An aspartate stands out on one helix of the target, a PqqD family protein from the Terrabacteria group: a charged residue in an otherwise largely apolar patch, close to an exposed strand. The binder is a 122-residue nanobody. Every structure and every verdict on binding here is computed rather than measured.

Target sequence: MKIKEGFVLREIAGKAVVIAVGEASKTFHGMINLNSAGKDIWQGVADGLNEDEIAKRLTEIYEVDLETAKEDTHRLVQKMYEAGVVEG

Starting nanobody: QVQLVETGGGLVQAGGSLRLSCAASGNIFKEFSFGWYRQAPGKQRELVAAITTSGSTIYADSVQGRFTISRDNAKNAVYLQMNSLTPEDTAVYFCNAEFPQGGGFGFTLTYWGQGTQVTVSS

Numbering runs sequentially along each chain, not by an antibody scheme. At the start, CDR3 makes most of the contacts. Its Phe105 lies against that aspartate, target Asp72, along with Ala37 and Ile41, while its Phe107 meets target Ile32, Leu34, Leu76 and Met80. Binder Thr108 and Thr110 pair, backbone to backbone, with Asn33 and Met31 of the target strand. All swaps are in the binder.

## Positions 32, 99 and 109

Phenylalanine 32 to tyrosine, phenylalanine 99 to tyrosine and leucine 109 to isoleucine are together predicted to help binding greatly. In CDR1, Tyr32 hydrogen-bonds to target Glu82, where phenylalanine had no lasting partner. In CDR3, Tyr99 settles against target Lys79, previously only grazed, and Ile109 reaches that lysine while keeping target Ile32. Binder Thr108 also gains a hydrogen bond to target Asn33. The credit cannot be divided, and all three swaps enter the running best.

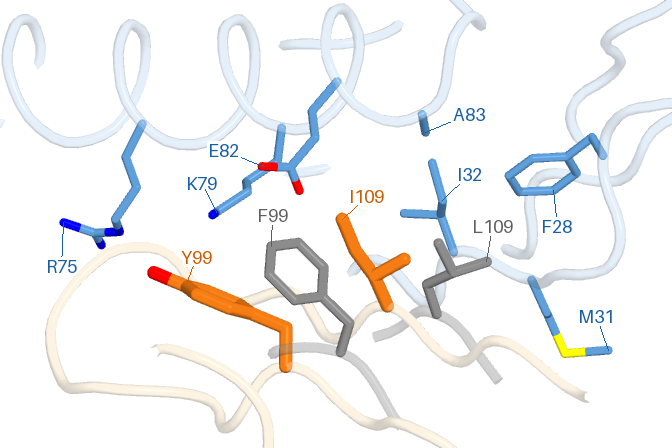
Leucine 109 to isoleucine and phenylalanine 99 to tyrosine near target Ile32 and Lys79, with old side chains gray, new ones orange and target residues blue. Each close-up shows one of several predicted models, with close polar atoms joined by dashes; only those that persist from model to model count as bonds in the text.

## Position 107

For phenylalanine 107 to tyrosine, the computed verdict is strongly detrimental. The phenylalanine rests against target Arg75, Leu76 and Lys79, whereas the mutant cannot be placed reliably. The hydroxyl may be costly to bury among those aliphatic carbons, and Phe107 stays.

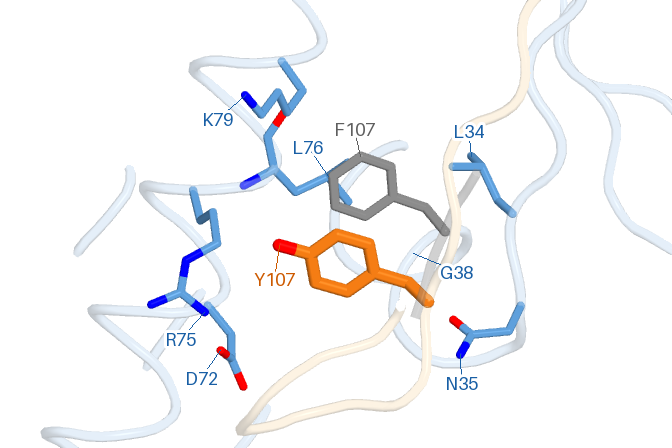
Phenylalanine 107 to tyrosine, with target Leu34, Arg75, Leu76 and Lys79.

## Position 28

Isoleucine 28 to valine leaves predicted affinity about where it is. This CDR1 isoleucine touches target Glu82, and valine, one carbon smaller, loses steady contact. That contact seems to be worth little, and the running best is unchanged.

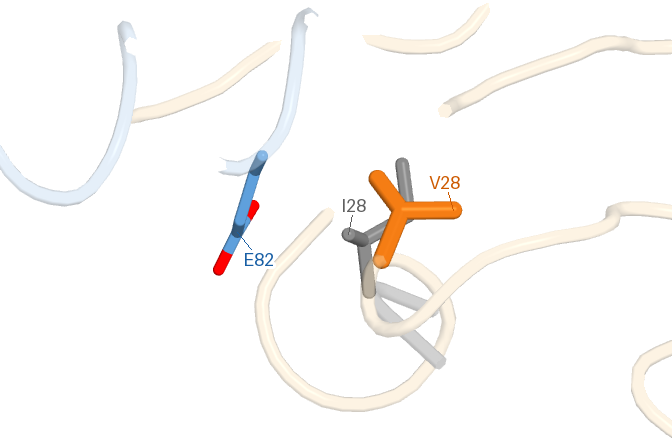
Isoleucine 28 to valine beside target Glu82.

## Positions 32, 107 and 110

Introduced together, tyrosine 32 to asparagine, phenylalanine 107 to tryptophan and threonine 110 to phenylalanine severely compromise modelled affinity. The original residues hold target Glu82, the helix around Leu76 and the backbone of Met31, respectively. No dependable complex emerges to show which change matters most, and none is kept.

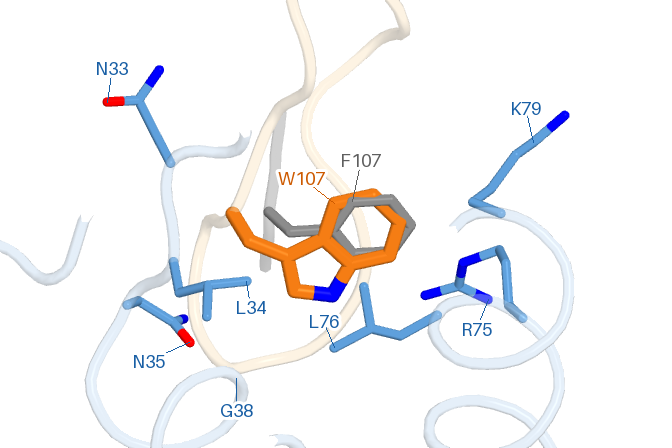
Phenylalanine 107 to tryptophan, overlaid on the earlier pose near target Leu34, Leu76 and Lys79.

## Positions 101 and 108

With glutamine 101 to histidine and threonine 108 to isoleucine, binding is expected to be worse than that of the running best. His101 touches and hydrogen-bonds to target Arg75, where glutamine had no regular partner. Ile108 keeps the backbone pairing with target Asn33 but, lacking a hydroxyl, loses the additional bond. CDR1 also lets go of target Glu82, and binder Trp112 of target His29. These losses may outweigh the gain, and the pair is set aside.

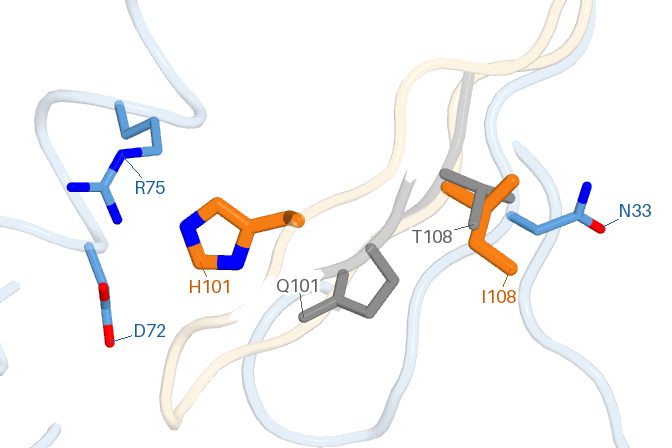
Threonine 108 to isoleucine and glutamine 101 to histidine, with target Asn33, Asp72 and Arg75.

## Positions 101 and 104

Applied to this binder, glutamine 101 to histidine and glycine 104 to proline are predicted to benefit binding. Neither old residue holds the target steadily. Now His101 hydrogen-bonds to target Asp72 and leans on Arg75, while Pro104 meets target Thr68 and bonds through its backbone to Asn35. Binder Phe105 gains target Gly38 and Ile41, though Thr108 loses its extra bond to target Asn33. Proline may stiffen the loop in a useful shape, but it is not tested alone. Both swaps go forward.

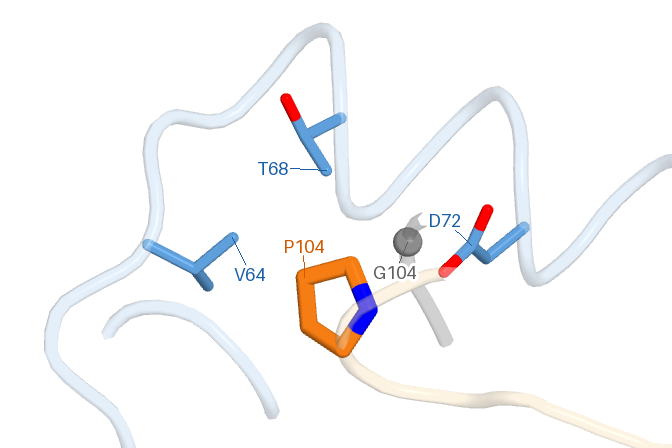
Glycine 104 to proline near target Val64, Thr68 and Asp72.

## Position 107

The prediction for phenylalanine 107 to isoleucine is a large loss. The ring spans target Leu34, Arg75, Leu76 and Lys79, while isoleucine reaches only Asp72 and Leu76. Hydrogen bonds from binder Tyr32 and Pro104 also go, and new framework contacts do not appear to compensate. Hydrophobicity alone seems insufficient, so the ring stays.

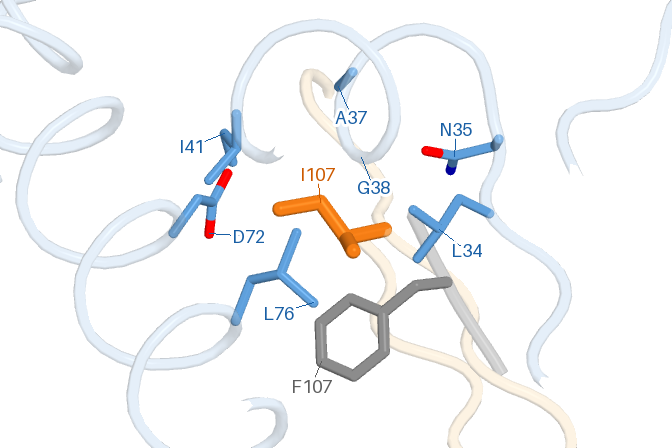
Phenylalanine 107 to isoleucine among target Leu34, Asp72 and Leu76.

## Positions 99, 104 and 107

Tyrosine 99 to lysine, proline 104 to tyrosine and phenylalanine 107 to aspartate sharply weaken predicted affinity, leaving no trustworthy binding mode. Lysine brings positive charge to where Tyr99 meets target Arg75 and Lys79, the proline against target Thr68 is gone, and a carboxylate replaces a well-packed ring. Any of these could hurt, and all are dropped.

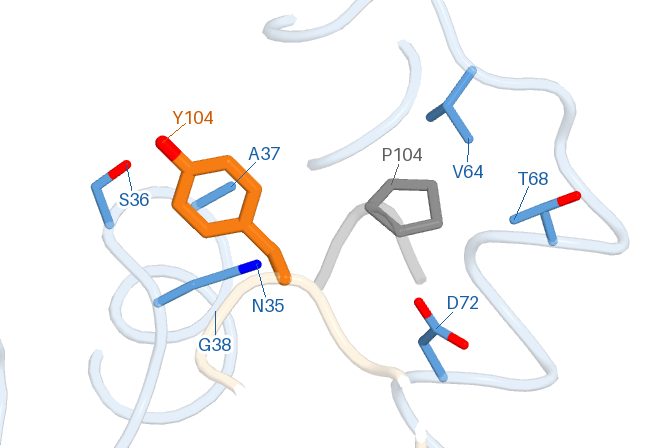
Proline 104 to tyrosine, overlaid on the earlier pose near target Asn35 and Thr68.

## Positions 105 and 108

Phenylalanine 105 to leucine with threonine 108 to leucine gives a much poorer computed affinity. Phe105 fills a pocket lined by target Ala37, Gly38, Ile41, Leu58, Tyr62, Val64, Ala69 and Asp72, of which leucine retains only Ala37, Tyr62 and Asp72. Leu108 merely brushes target Asn33, losing the backbone pairing. An underfilled pocket and a loosened strand are both plausible causes, and neither swap is kept.

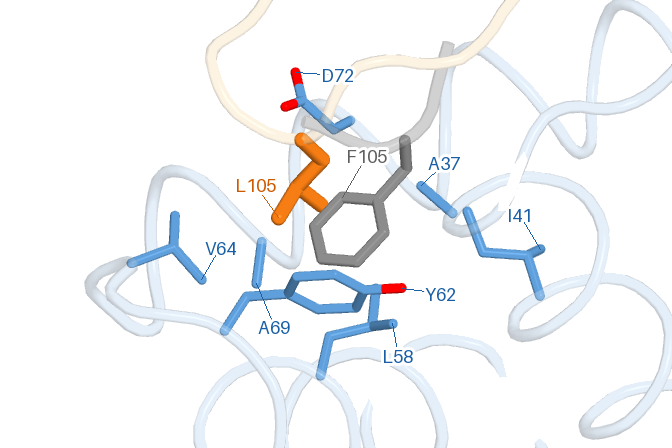
Phenylalanine 105 to leucine among target Ala37, Ile41, Leu58 and Tyr62.

## Position 103

Glycine 103 to serine is expected to bind far less well than the running best. Glycine skims target Asn35 and Asp72. Serine holds neither, while binder His101 loses target Asp72 and binder Tyr32 loses target Glu82. The loop probably needs glycine's small size or backbone freedom here, and glycine remains.

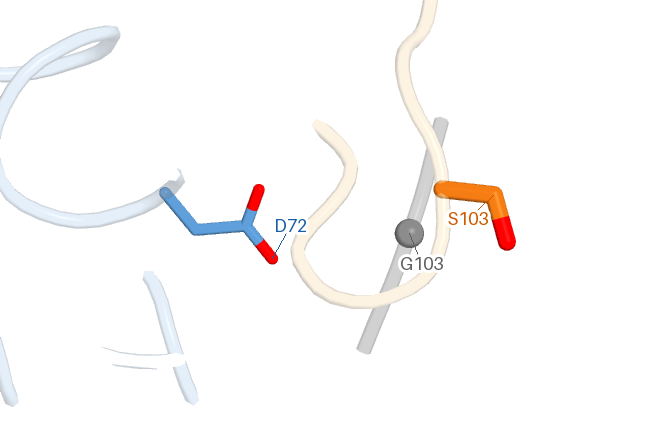
Glycine 103 to serine beside target Asp72.

## Positions 32, 101 and 104

Tyrosine 32 to phenylalanine, histidine 101 to glutamate and proline 104 to glycine are predicted to be very detrimental. Phe32 has no hydroxyl for target Glu82. Glu101 leaves target Asp72 and Arg75, perhaps repelled by the aspartate, and Gly104 gives up target Asn35 and Thr68 for glancing contacts. The losses come together, and the mutant is discarded.

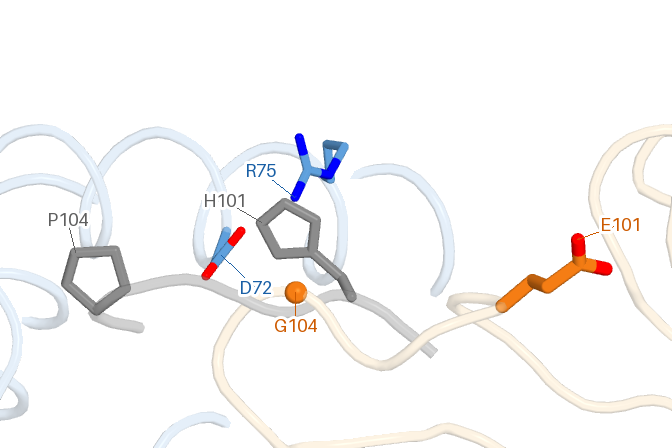
Proline 104 to glycine and histidine 101 to glutamate near target Asp72 and Arg75, with the old binder overlaid on the new pose.

## Position 107

For phenylalanine 107 to lysine, the modelled verdict is heavily unfavorable, with no reliable placement. A flexible cation presumably makes a poor substitute for a ring lying between the target's leucines and its positive Arg75 and Lys79. The running best stands.

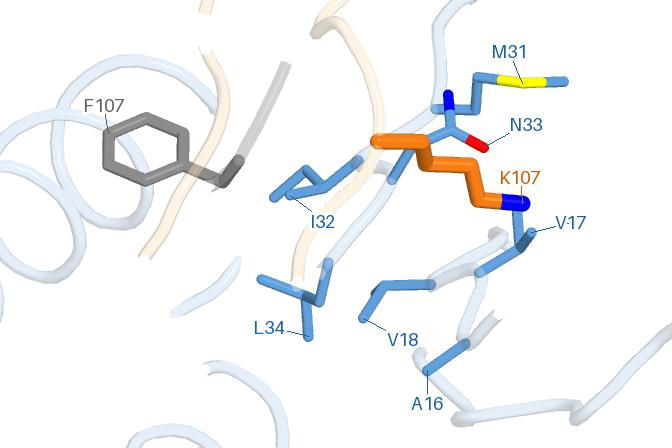
Phenylalanine 107 to lysine, overlaid on the earlier pose with target Ile32, Asn33 and Leu34.

## Positions 108 and 109

Threonine 108 to glutamine with isoleucine 109 to aspartate greatly lowers predicted affinity. The old residues pair with target Asn33 and cover target Ile32 and Lys79, but the mutant's position is uncertain. A charge against Ile32 could be responsible, as could losing two β-branched, strand-favoring residues. Neither swap is retained.

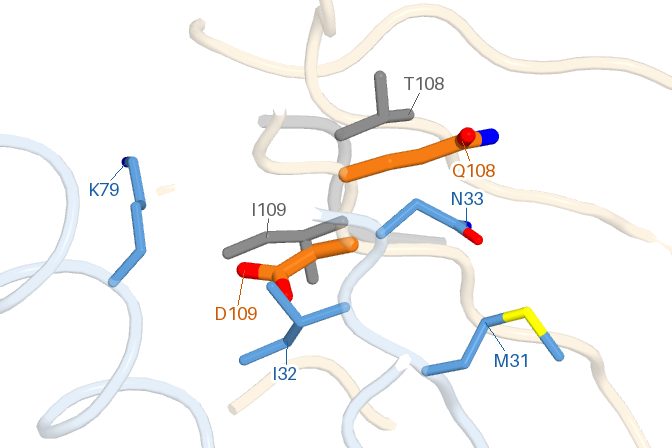
Isoleucine 109 to aspartate and threonine 108 to glutamine, overlaid on the earlier pose near target Ile32, Asn33 and Lys79.

## Position 108

Introduced alone, threonine 108 to isoleucine improves computed affinity and joins the running best. Both residues make the same backbone pairing with target Asn33, so the contacts do not explain the gain. This swap fared worse alongside His101 before Pro104 was present. One possible difference is that threonine has since lost its extra bond to Asn33, making the hydroxyl cheaper to give up.

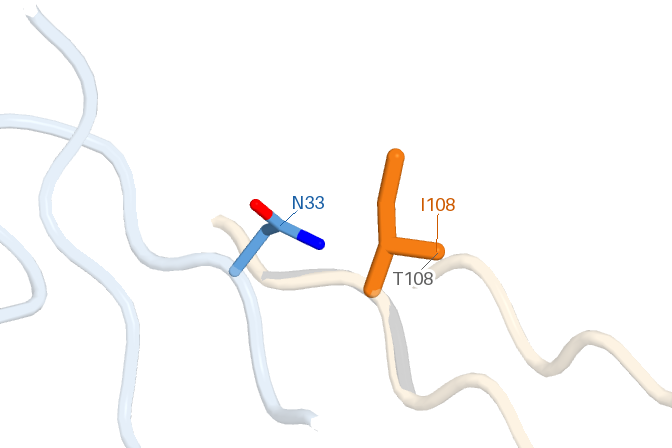
Threonine 108 to isoleucine beside target Asn33.

## Positions 104 and 110

With proline 104 to glycine and threonine 110 to glutamate, expected binding falls far below the running best, and no convincing complex forms. Glycine may slacken the loop at target Asn35 and Thr68, while glutamate may support the strand pairing with target Met31 less well. Both are dropped.

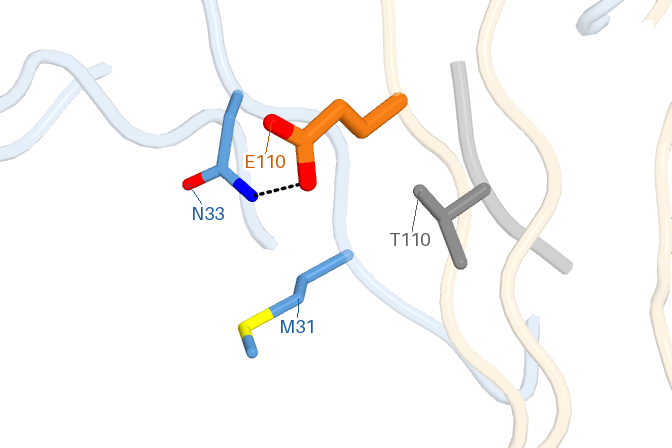
Threonine 110 to glutamate near target Met31 and Asn33.

## Positions 28 and 32

Isoleucine 28 to valine and tyrosine 32 to methionine are predicted to harm binding badly and are not kept. Both original residues contact target Glu82, and the mutant has no well-defined pose. Since valine alone was about neutral in an earlier background, suspicion falls on methionine, which cannot reproduce tyrosine's hydrogen bond.

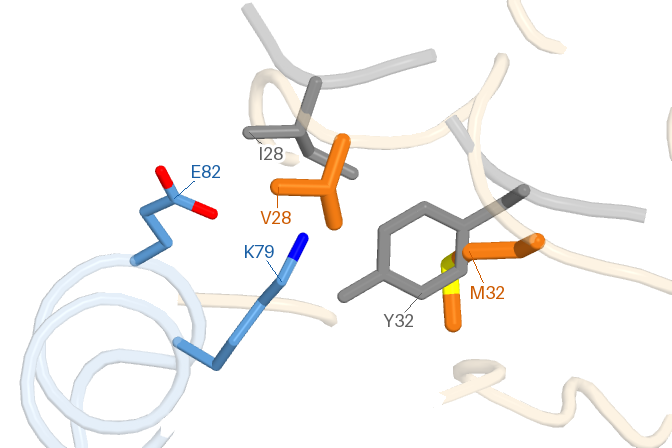
Isoleucine 28 to valine and tyrosine 32 to methionine, with target Lys79 and Glu82.

## Position 107

Phenylalanine 107 to tryptophan, by itself, is computed to be strongly detrimental. The indole keeps target Arg75, Leu76 and Lys79 and hydrogen-bonds to Asp72, but loses Leu34. Binder Tyr99 and His101 each give up an interaction with target Arg75, and Pro104 loses its bond to target Asn35. The larger ring seems to unsettle its neighbors, so phenylalanine stays.

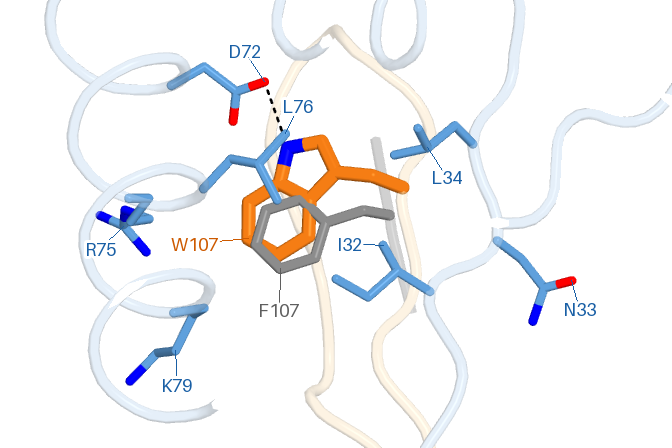
Phenylalanine 107 to tryptophan among target Leu34, Asp72, Arg75 and Leu76.

## Positions 99, 105 and 107

Tyrosine 99 to phenylalanine, phenylalanine 105 to asparagine and phenylalanine 107 to leucine cut predicted affinity steeply. They remove the hydroxyl available to target Arg75, the ring in the target's Ile41 pocket and the ring over its Leu76. The mutant cannot be positioned with confidence, plausibly for want of those rings, and is set aside.

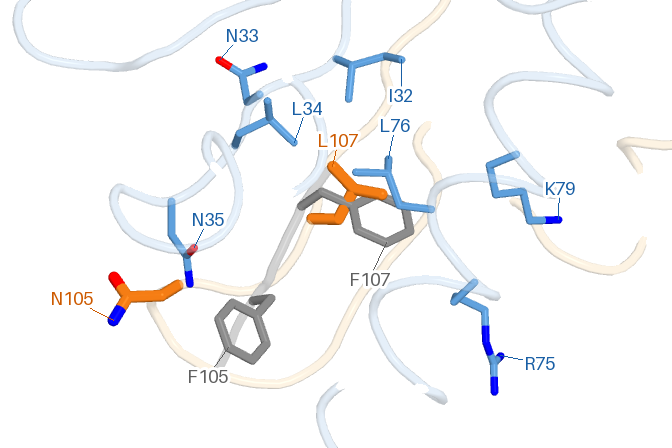
Phenylalanine 105 to asparagine and phenylalanine 107 to leucine, overlaid on the earlier pose near target Leu34, Arg75 and Leu76.

## Position 100

Proline 100 to arginine gives a better modelled affinity and is carried forward. Neither residue steadily touches the target, and the only other change is that binder Gly106 loses a hydrogen bond to target Asn35, though their backbones are still paired. The contacts therefore offer no explanation. Releasing proline's constraint might let CDR3 sit more comfortably.

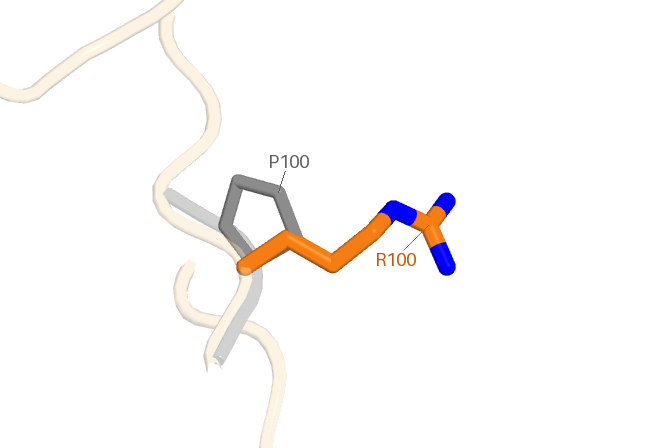
Proline 100 to arginine, with no target residue close enough to draw.

## The overall best

That mutant is the overall best, with a confidently modelled interface and far better predicted binding than the start. It carries Tyr32, Tyr99, Arg100, His101, Pro104, Ile108 and Ile109.

Final sequence: QVQLVETGGGLVQAGGSLRLSCAASGNIFKEYSFGWYRQAPGKQRELVAAITTSGSTIYADSVQGRFTISRDNAKNAVYLQMNSLTPEDTAVYFCNAEYRHGGPFGFIITYWGQGTQVTVSS

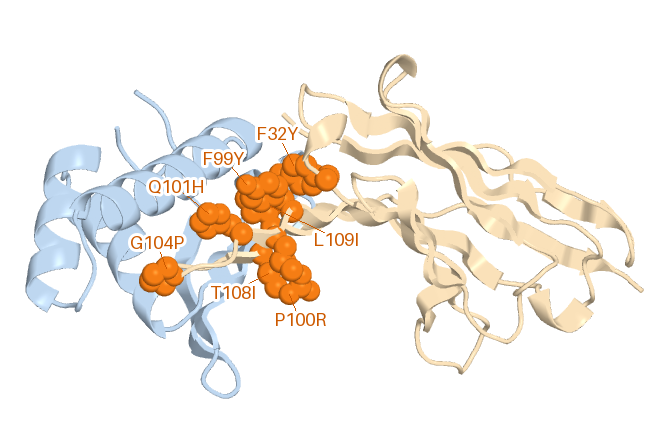
The whole final complex, with the target pale blue, the binder pale orange and side chains that differ from the start as orange spheres.

The predictions favor a CDR3 built around two phenylalanines. Phe105 fills the pocket around target Ile41, Leu58 and Tyr62, though it is only ever replaced alongside other swaps. Phe107 bridges target Leu34 and the Leu76 helix, and tyrosine, isoleucine, lysine and tryptophan each do far worse there. Binder positions 108 to 110 run along the target strand and do best as the β-branched Ile, Ile and Thr. Earlier in the loop, the favored combination is Arg100, His101, Gly103 and Pro104.

Along the target's charged helix, the models prefer rings that can also hydrogen-bond: binder His101 at Asp72, Tyr99 over Arg75 and Lys79, and Tyr32 at Glu82. They argue against resizing the ring at 107 or making it polar, and against serine at 103. Less directly, from combined swaps, they also discourage shrinking 105, removing the hydroxyl at 32, giving up the proline at 104, and placing acids at 101, 109 or 110.